# A nanobody against a Nostocales response regulator receiver protein

A lysine stood among the largely hydrophobic side chains of a helix on the target, a response regulator receiver protein from Nostocales. That helix and a neighbouring strand formed most of the site for a designed nanobody (VHH). Every structure and binding outcome described here was computed rather than measured.

Target sequence: MHNHTKQIFICDDSVENTLWLKSALLIHGFKSKIFLSGVALLDFLDNKPDLPDLLIVDLKMPVISGLEIIQKIKQSHKLKSIPIILITGIDKFDIENINHVEINGFIRKAIDLDTLIASVTALLPKD

Starting nanobody: EVQLVESGGGLVQAGGSLRLSCVASGIISRLLGLAWYRQPPGNERDWVATIVSGRPLYADSVKGRFTVSRDNAKNTLYLQMNSLEPEDTATYYCWDLLRDIWGQGTLVTVSS

Structure prediction before any mutation:
């Protein structure tokens, strides 16, 4: 049986959002790593053996969107099993479009701490 | 390159107070997310307090006794520690959440 430290990756181009997410996770004992762009995230995933146990991705980012990141991950045999929470500040219409993408969780911006922790706890492997 | 240097530790009697400082230097335009951790003798590092964009968060064990604050003009993070208990004895570290950079630490010893 493998004994791994759980690791969450956060991908959001907003420095303030990433720090707030990391702080919220930290309070509840979760470790996380910040990526400020989809390019940085995908480069890390391609070149490093350390895969996350959960990925939190912002929908709207310059260059590579959250949806594009999800598509690349789900097309990869190596990466497709990583659970993904998508965060968006966009309303009902975008939620319907997101339902065509294989994601494991969805959080609307103006993030409520209880919602974040519940989603993370539900998707991370239990000890 | 960012460097963090803690100071202000020392020996204090139970019930006393100390103020720790963490000075940031190097190539940074703004400190956005900093945290205090502590490592009691023979134990793992424990989270103490975080400040992000002026909003502080505290571990339950220090709420009401410790206050984190920052002075942007001096690139300095402070930890005001009041009503100290022997259980607060530890090396206190400053941590940059974004860059994952740690300071060298400053020792606080609280005698009974």
């Amino acid at each position: 049986m493998h004994n791994h430290t759980k690791q969450i990756f956060i991908c959001d181009d907003s420095v303030e959002n990433t720090l707030w997410l990391k702080s919220a996770l930290l309070i509840h004992g979760f470790k996380s790593k910040i990526f400020l762009s989809g390019v940085a995230l995908l480069d890390f995933l391609d070149n490093k053996p350390d895969l996350p146990d959960l990925l939190i991705v912002d929908l709207k980012m310059p260059v590579i969107s959250g949806l594009e990141i999800i598509q690349k991950i789900k097309q990869s045999h190596k990466l497709k099993s990583i659970p993904i929470i998508l965060i968006t500040g966009i309303d009902k219409f975008d939620i319907e479009n997101i339902n065509h993408v294989e994601i494991n969780g969805f959080i609307r911006k103006a993030i409520d701490l209880d919602t974040l922790i519940a989603s993370v706890t539900a998707l991370l492997p239990k000890d | 390159e960012v460097q963090l240097v803690e100071s202000g530790g020392g020996l204090v009697q139970a019930g006393g107070s100390l103020r720790l400082s963490c000075v940031a230097s190097g190539i940074i335009s703004r400190l956005l997310g900093l945290a205090w951790y502590r490592q009691p003798p023979g134990n793992e590092r424990d989270w103490v307090a975080t400040i992000v964009s002026g909003r502080p968060l505290y571990a339950d064990s220090v709420k009401g006794r410790f206050t984190v604050s920052r002075d942007n003009a001096k690139n300095t993070l402070y930890l005001q520690m009041n009503s100290l208990e022997p259980e607060d004895t530890a090396t206190y570290y400053c941590w940059d959440l974004l860059r994952d950079i740690w300071g060298q630490g400053t020792l606080v010893t609280v005698s009974s």

Residues were numbered sequentially along each chain, not by an antibody scheme. In the starting model, binder W95 and L97 of CDR3 lay against the lysine, target K22, while binder L98 reached target I34 and L36. CDR1 met target V15, CDR2 met target L19 and W20, and the framework covered target L26 and I27. Each variant was compared with the reference, meaning the best design up to that point.

## CDR3 beside the target strand

L98I was predicted to bind more weakly than the starting design. The leucine had rested on target I34 and L36, whereas the isoleucine variant could not be placed reliably. Isoleucine branches closer to the backbone, which may have fitted poorly in this setting.

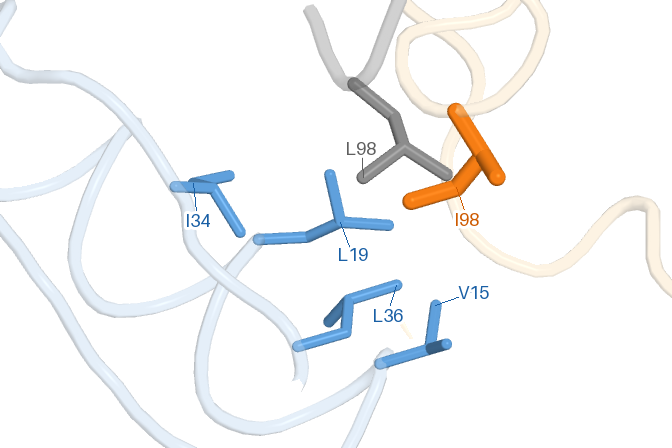
L98I near target V15, L19, I34 and L36, with the old side chain in gray, the new one in orange and target residues in blue. Throughout, dashed lines are the polar contacts of just the one model drawn; the text goes by what most predictions agree on, which may be fewer bonds.

With L98V, predicted affinity also fell. Valine is one carbon smaller and might have struggled to reach target I34 and L36, but the model was too uncertain to show this. The starting design remained the reference.

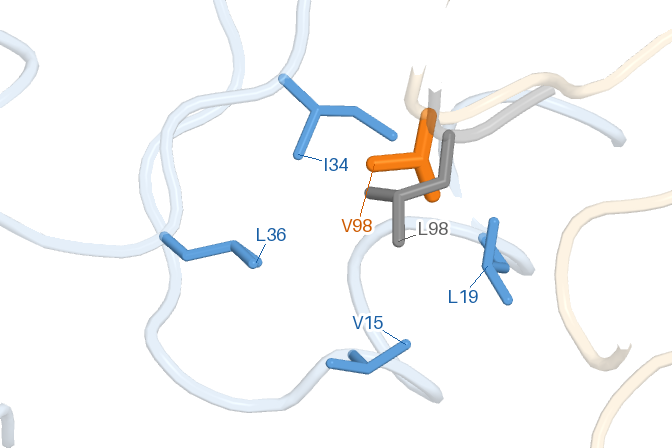
L98V beside target V15, L19, I34 and L36.

## CDR2 at the end of the helix

L57G was expected to enhance affinity greatly. The leucine had only grazed target S23 and I27, and glycine kept just a faint touch on I27. The gains came elsewhere: binder R30, T50 and V52 now met target V15, I27 and S23, respectively. Removing the side chain, or freeing the backbone, probably let the nanobody settle better against the helix. This variant became the reference.

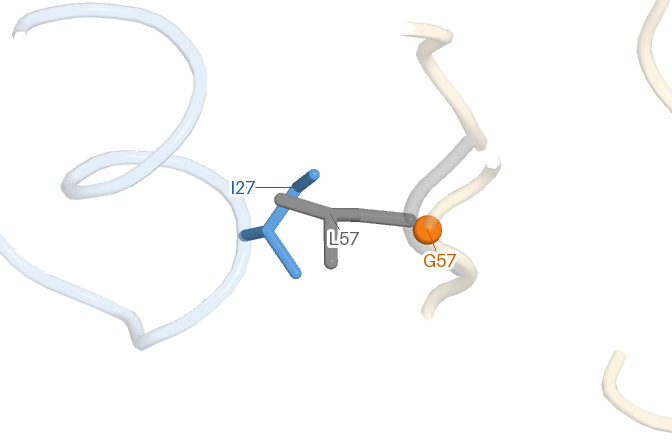
L57G near target I27, with the old binder laid onto the new pose.

## CDR3 along the lysines and the strand

Predicted affinity rose with D100E. The aspartate had made no lasting contact, while glutamate formed salt bridges with target K22 and K33. Its extra methylene apparently carried the same negative charge within reach of both lysines. The new reference was L57G + D100E.

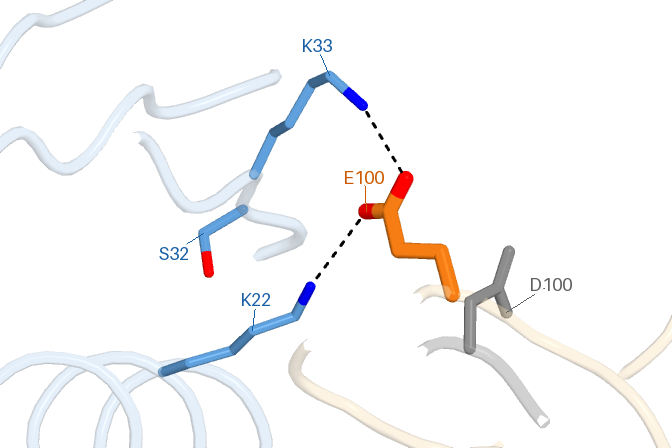
D100E with target K22, S32 and K33.

E100N was expected to reduce affinity sharply. A neutral amide replaced the carboxylate that had bridged target K22 and K33, and no dependable binding mode emerged. Asparagine can form hydrogen bonds, but it is shorter than glutamate and cannot balance a lysine's charge.

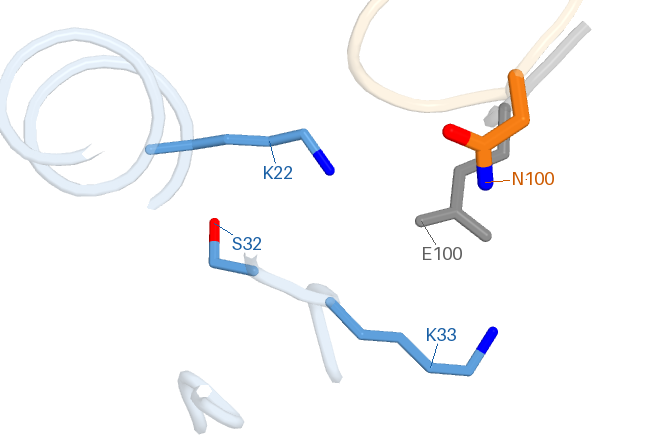
E100N with target K22, S32 and K33.

The L98S variant was predicted to bind much more weakly. Where leucine had covered target I34 and L36, serine merely brushed L19 and I34, and binder W95 lost its contact with target K22. A small polar side chain seemed a poor partner for this hydrophobic patch.

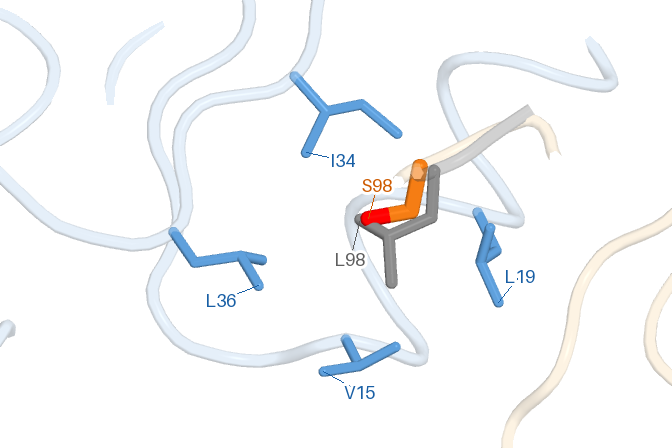
L98S beside target V15, L19, I34 and L36.

## CDR2 and CDR3 across the helix face

G57V lowered predicted affinity. Valine pressed against target I27, which glycine had hardly reached, but binder T50 lost I27 and binder L98 lost target L36. The added side chain may have shifted the nanobody, gaining a local contact at the expense of the wider fit.

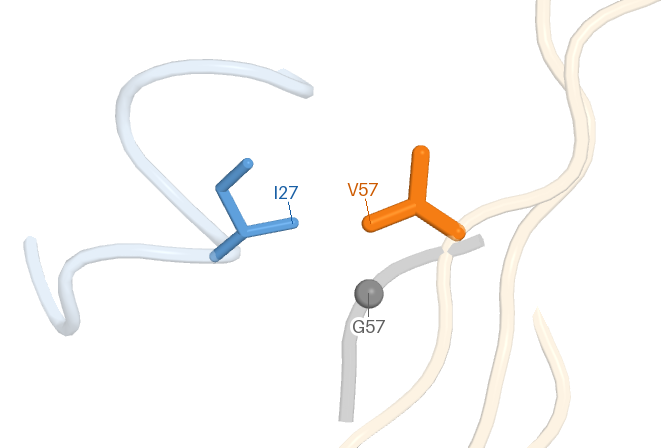
G57V next to target I27.

W95L was expected to reduce affinity. The tryptophan ring had lain against target K22, whereas leucine found no stable partner. The hydrogen bond from the backbone of binder L97 to K22 disappeared, as did the contacts of binder T50 and V52 with target I27 and S23. The large ring may therefore have helped to position its neighbours.

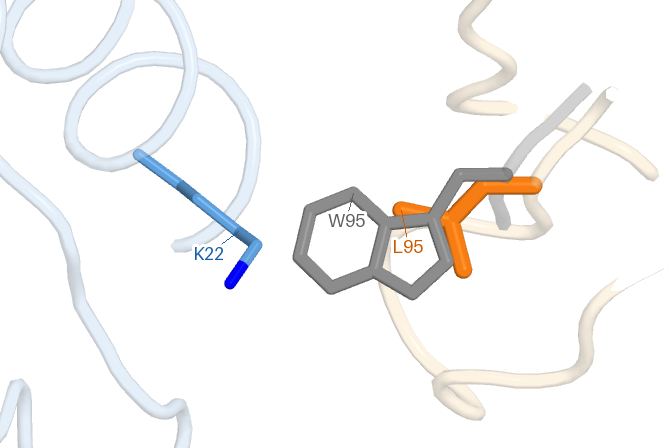
W95L next to target K22.

For L97W, predicted affinity fell steeply. Leucine had contacted target K22 and S23 while its backbone hydrogen-bonded to K22. The variant had no trustworthy placement, although a bulky indole could plausibly have crowded a spot where the loop ran close to the helix.

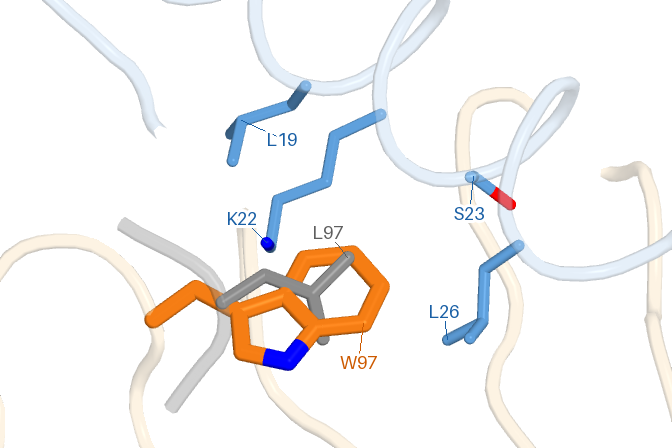
L97W among target L19, K22, S23 and L26.

## CDR3 between the helix and the strand

E100Y was predicted to bind far more weakly. Glutamate had paired with target K22 and K33, and with tyrosine the arrangement of the complex became uncertain. Aromatic rings can interact favorably with lysines, but that apparently could not replace the salt bridges.

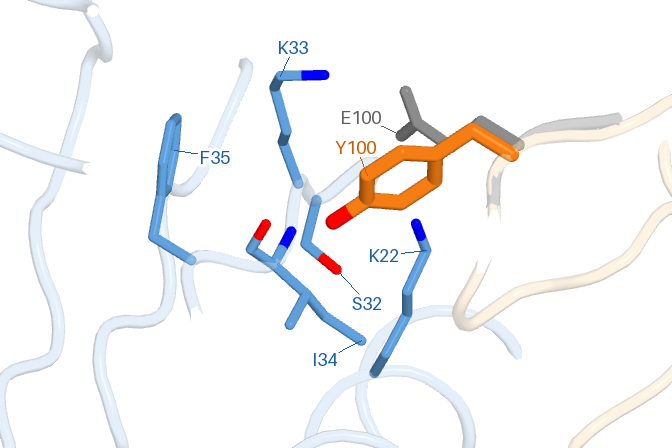
E100Y laid onto the earlier design's pose, with target K22, S32, K33, I34 and F35.

E100R brought a large fall in predicted affinity. The substitution reversed the charge that had engaged target K22 and K33, and the nanobody could no longer be positioned with confidence. Repulsion from the lysines was a likely contributor.

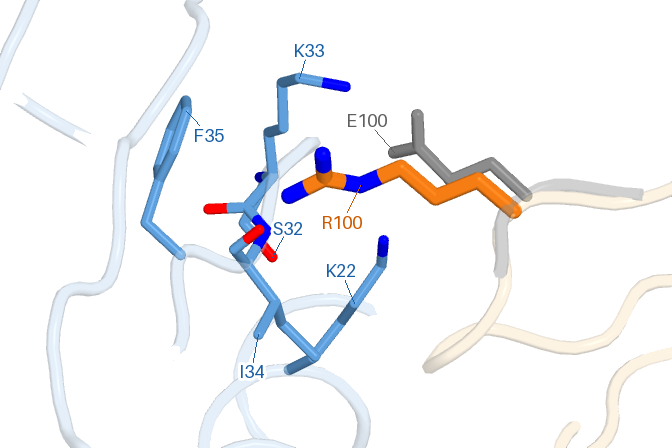
E100R laid onto the earlier design's pose, with target K22, S32, K33, I34 and F35.

L97F was expected to reduce affinity greatly. Leucine's fit against target K22 and S23 gave way to an unreliable model. Phenylalanine, like tryptophan, kept the position hydrophobic, which suggested that size and shape mattered here as well.

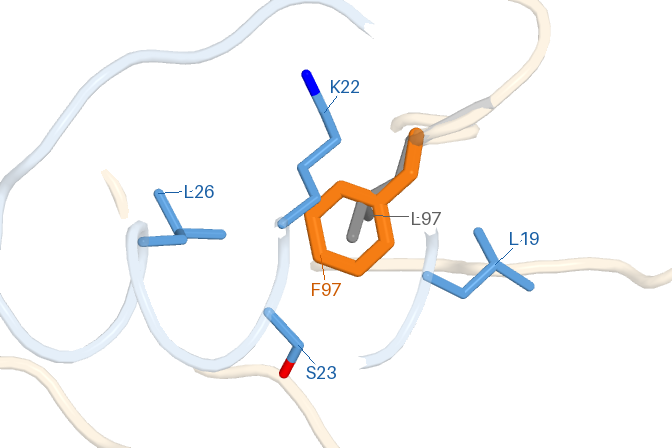
L97F among target L19, K22, S23 and L26.

With E100L, predicted affinity dropped far below that of the reference. Leucine could not form the salt bridges to target K22 and K33, and no convincing complex resulted. Polar, aromatic, basic and aliphatic replacements had all fared badly, pointing to a need for negative charge.

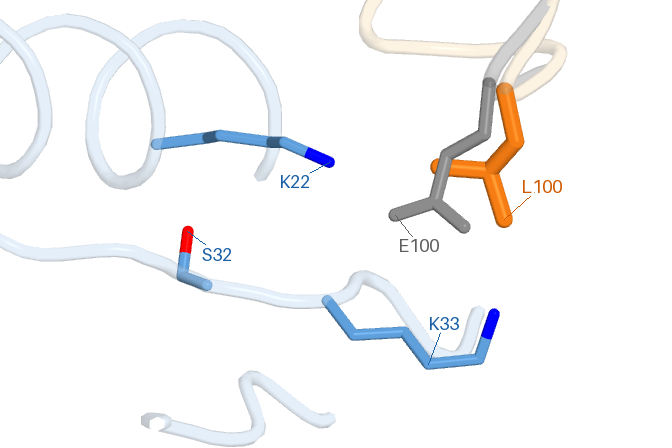
E100L laid onto the earlier design's pose, with target K22, S32 and K33.

L98I, now made in the L57G + D100E reference, was predicted to bind more tightly. Isoleucine kept the contacts with target I34 and L36 and added target L19, which binder L97 also gained. In exchange, binder L31, W95 and L97 lost their contacts with target E16, K22 and S23, respectively.

The same substitution had lowered predicted affinity in the starting design, so its effect depended on the surrounding sequence. The two intervening substitutions may have seated the loop in a way that suited isoleucine, though their separate roles in this were not tested. The reference became L57G + D100E + L98I.

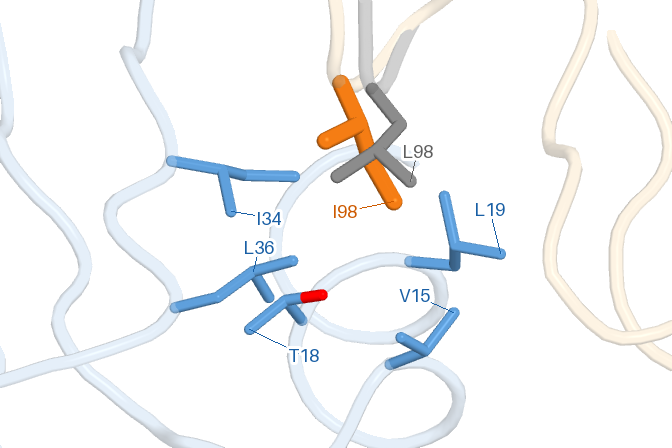
L98I beside target V15, T18, L19, I34 and L36.

## The loops along the helix

R55M left predicted affinity essentially unchanged. Arginine had only skimmed target W20 and L113, and methionine made no persistent contact, although binder W95 regained target K22. This peripheral position seemed to contribute little with either side chain, and the reference kept R55.

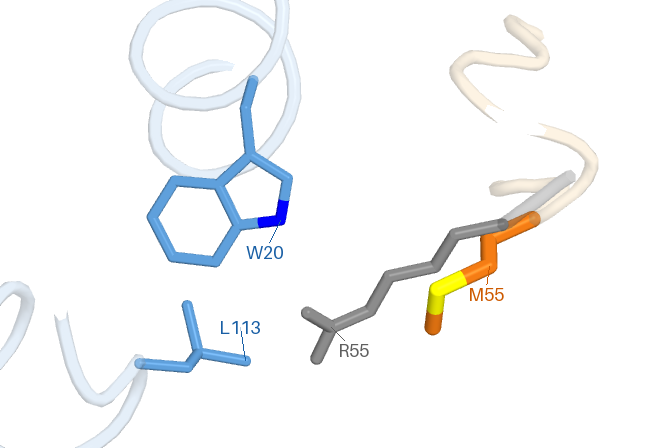
R55M near target W20 and L113.

The L97Q variant was predicted to bind much more weakly. Leucine had nestled against target L19 and K22, with its backbone hydrogen-bonded to K22, while glutamine yielded no reliable structure of the complex. A polar amide probably suited neither L19 nor the hydrocarbon stem of the lysine.

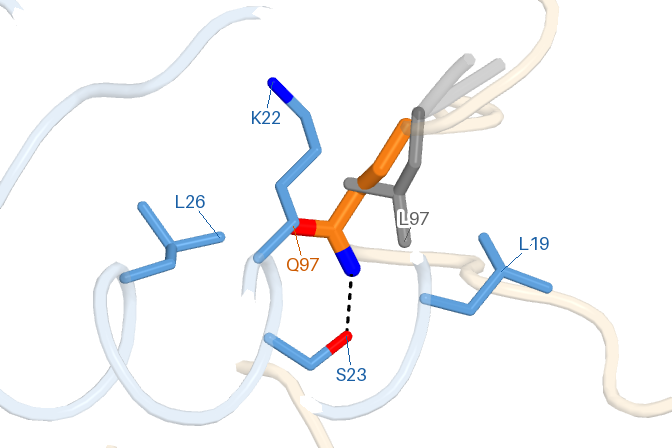
L97Q among target L19, K22, S23 and L26.

Predicted affinity fell sharply with G57E. Glutamate made fuller contact with target I27 than glycine had, and binder W95 regained target K22, but binder I98 lost target I34. As with valine, a side chain here seemed to disturb packing in CDR3, and a charge against hydrophobic I27 may have added to the cost.

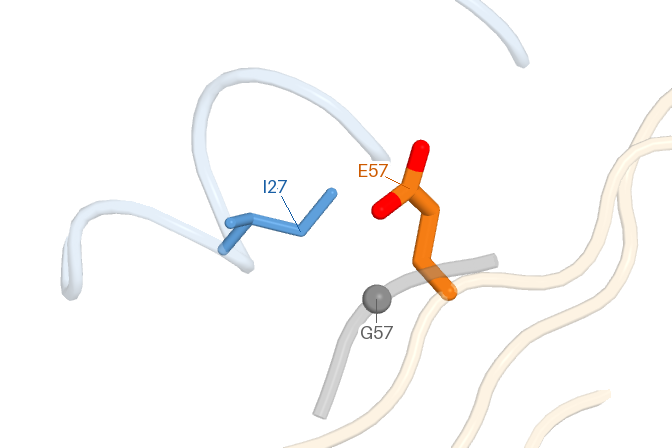
G57E next to target I27.

V52F was expected to reduce affinity by a wide margin. Valine had sat on target L19 and S23, whereas phenylalanine left L19 and spread over target W20, S23, A24, I27 and L113. Binder S53 gained a hydrogen bond to W20, and binder L31 and I98 reached target E16 and V15, respectively. These added contacts did not explain the result, though the ring may have forced a less favorable orientation.

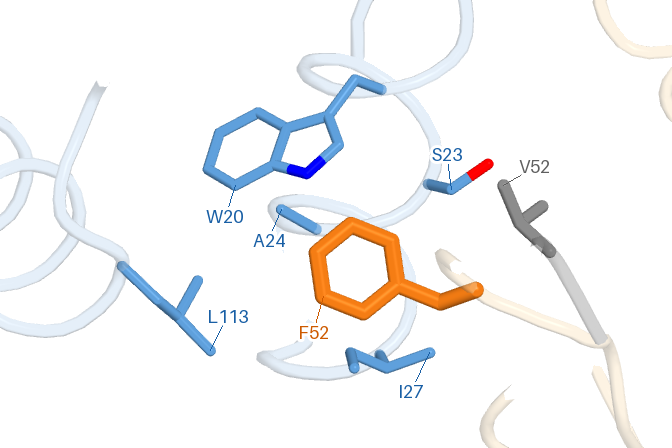
V52F with target W20, S23, A24, I27 and L113, the old binder laid onto the new pose.

## The interface as a whole

The best design was L57G + D100E + L98I. It was predicted to bind far more tightly than the starting nanobody, and its interface was modelled with moderate confidence.

Final nanobody: EVQLVESGGGLVQAGGSLRLSCVASGIISRLLGLAWYRQPPGNERDWVATIVSGRPGYADSVKGRFTVSRDNAKNTLYLQMNSLEPEDTATYYCWDLIREIWGQGTLVTVSS

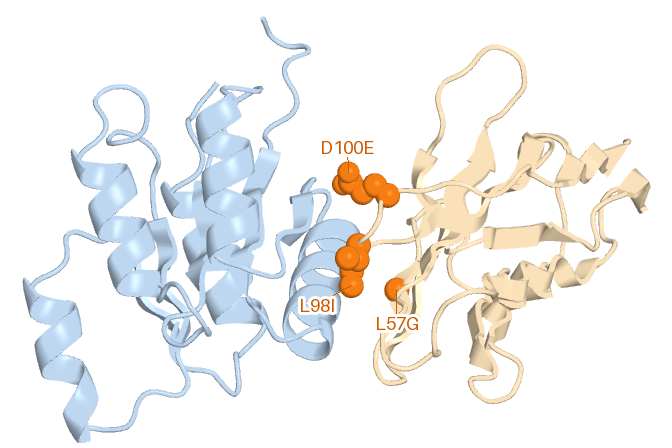
The final complex, with the target in pale blue, the binder in pale orange and the side chains that differ from the start as orange spheres.

The predictions favored a CDR3 that matched both the charged and the hydrophobic parts of the site. Binder position 100 called for glutamate, an acid long enough to bridge target K22 and K33. Position 97 did best with leucine, which lay against target L19 and K22 and hydrogen-bonded to the lysine through its backbone. Position 98 needed a sizeable aliphatic side chain over target L19, I34 and L36, with isoleucine preferred only once binder G57 and E100 were present. At position 95, tryptophan was favored over leucine.

Along the helix, the predictions preferred small CDR2 residues: glycine at 57, and valine at 52 against target L19 and S23. Binder W47 on target L26 and I27, binder L31 on target V15, and a salt bridge from binder R30 to target E16 completed the interface, though none of these was varied. The substitutions to avoid, on these predictions, were neutral or positive residues at 100, aromatic or polar ones at 97, a small polar one at 98, and added bulk at 52 or 57, even where it created new contacts.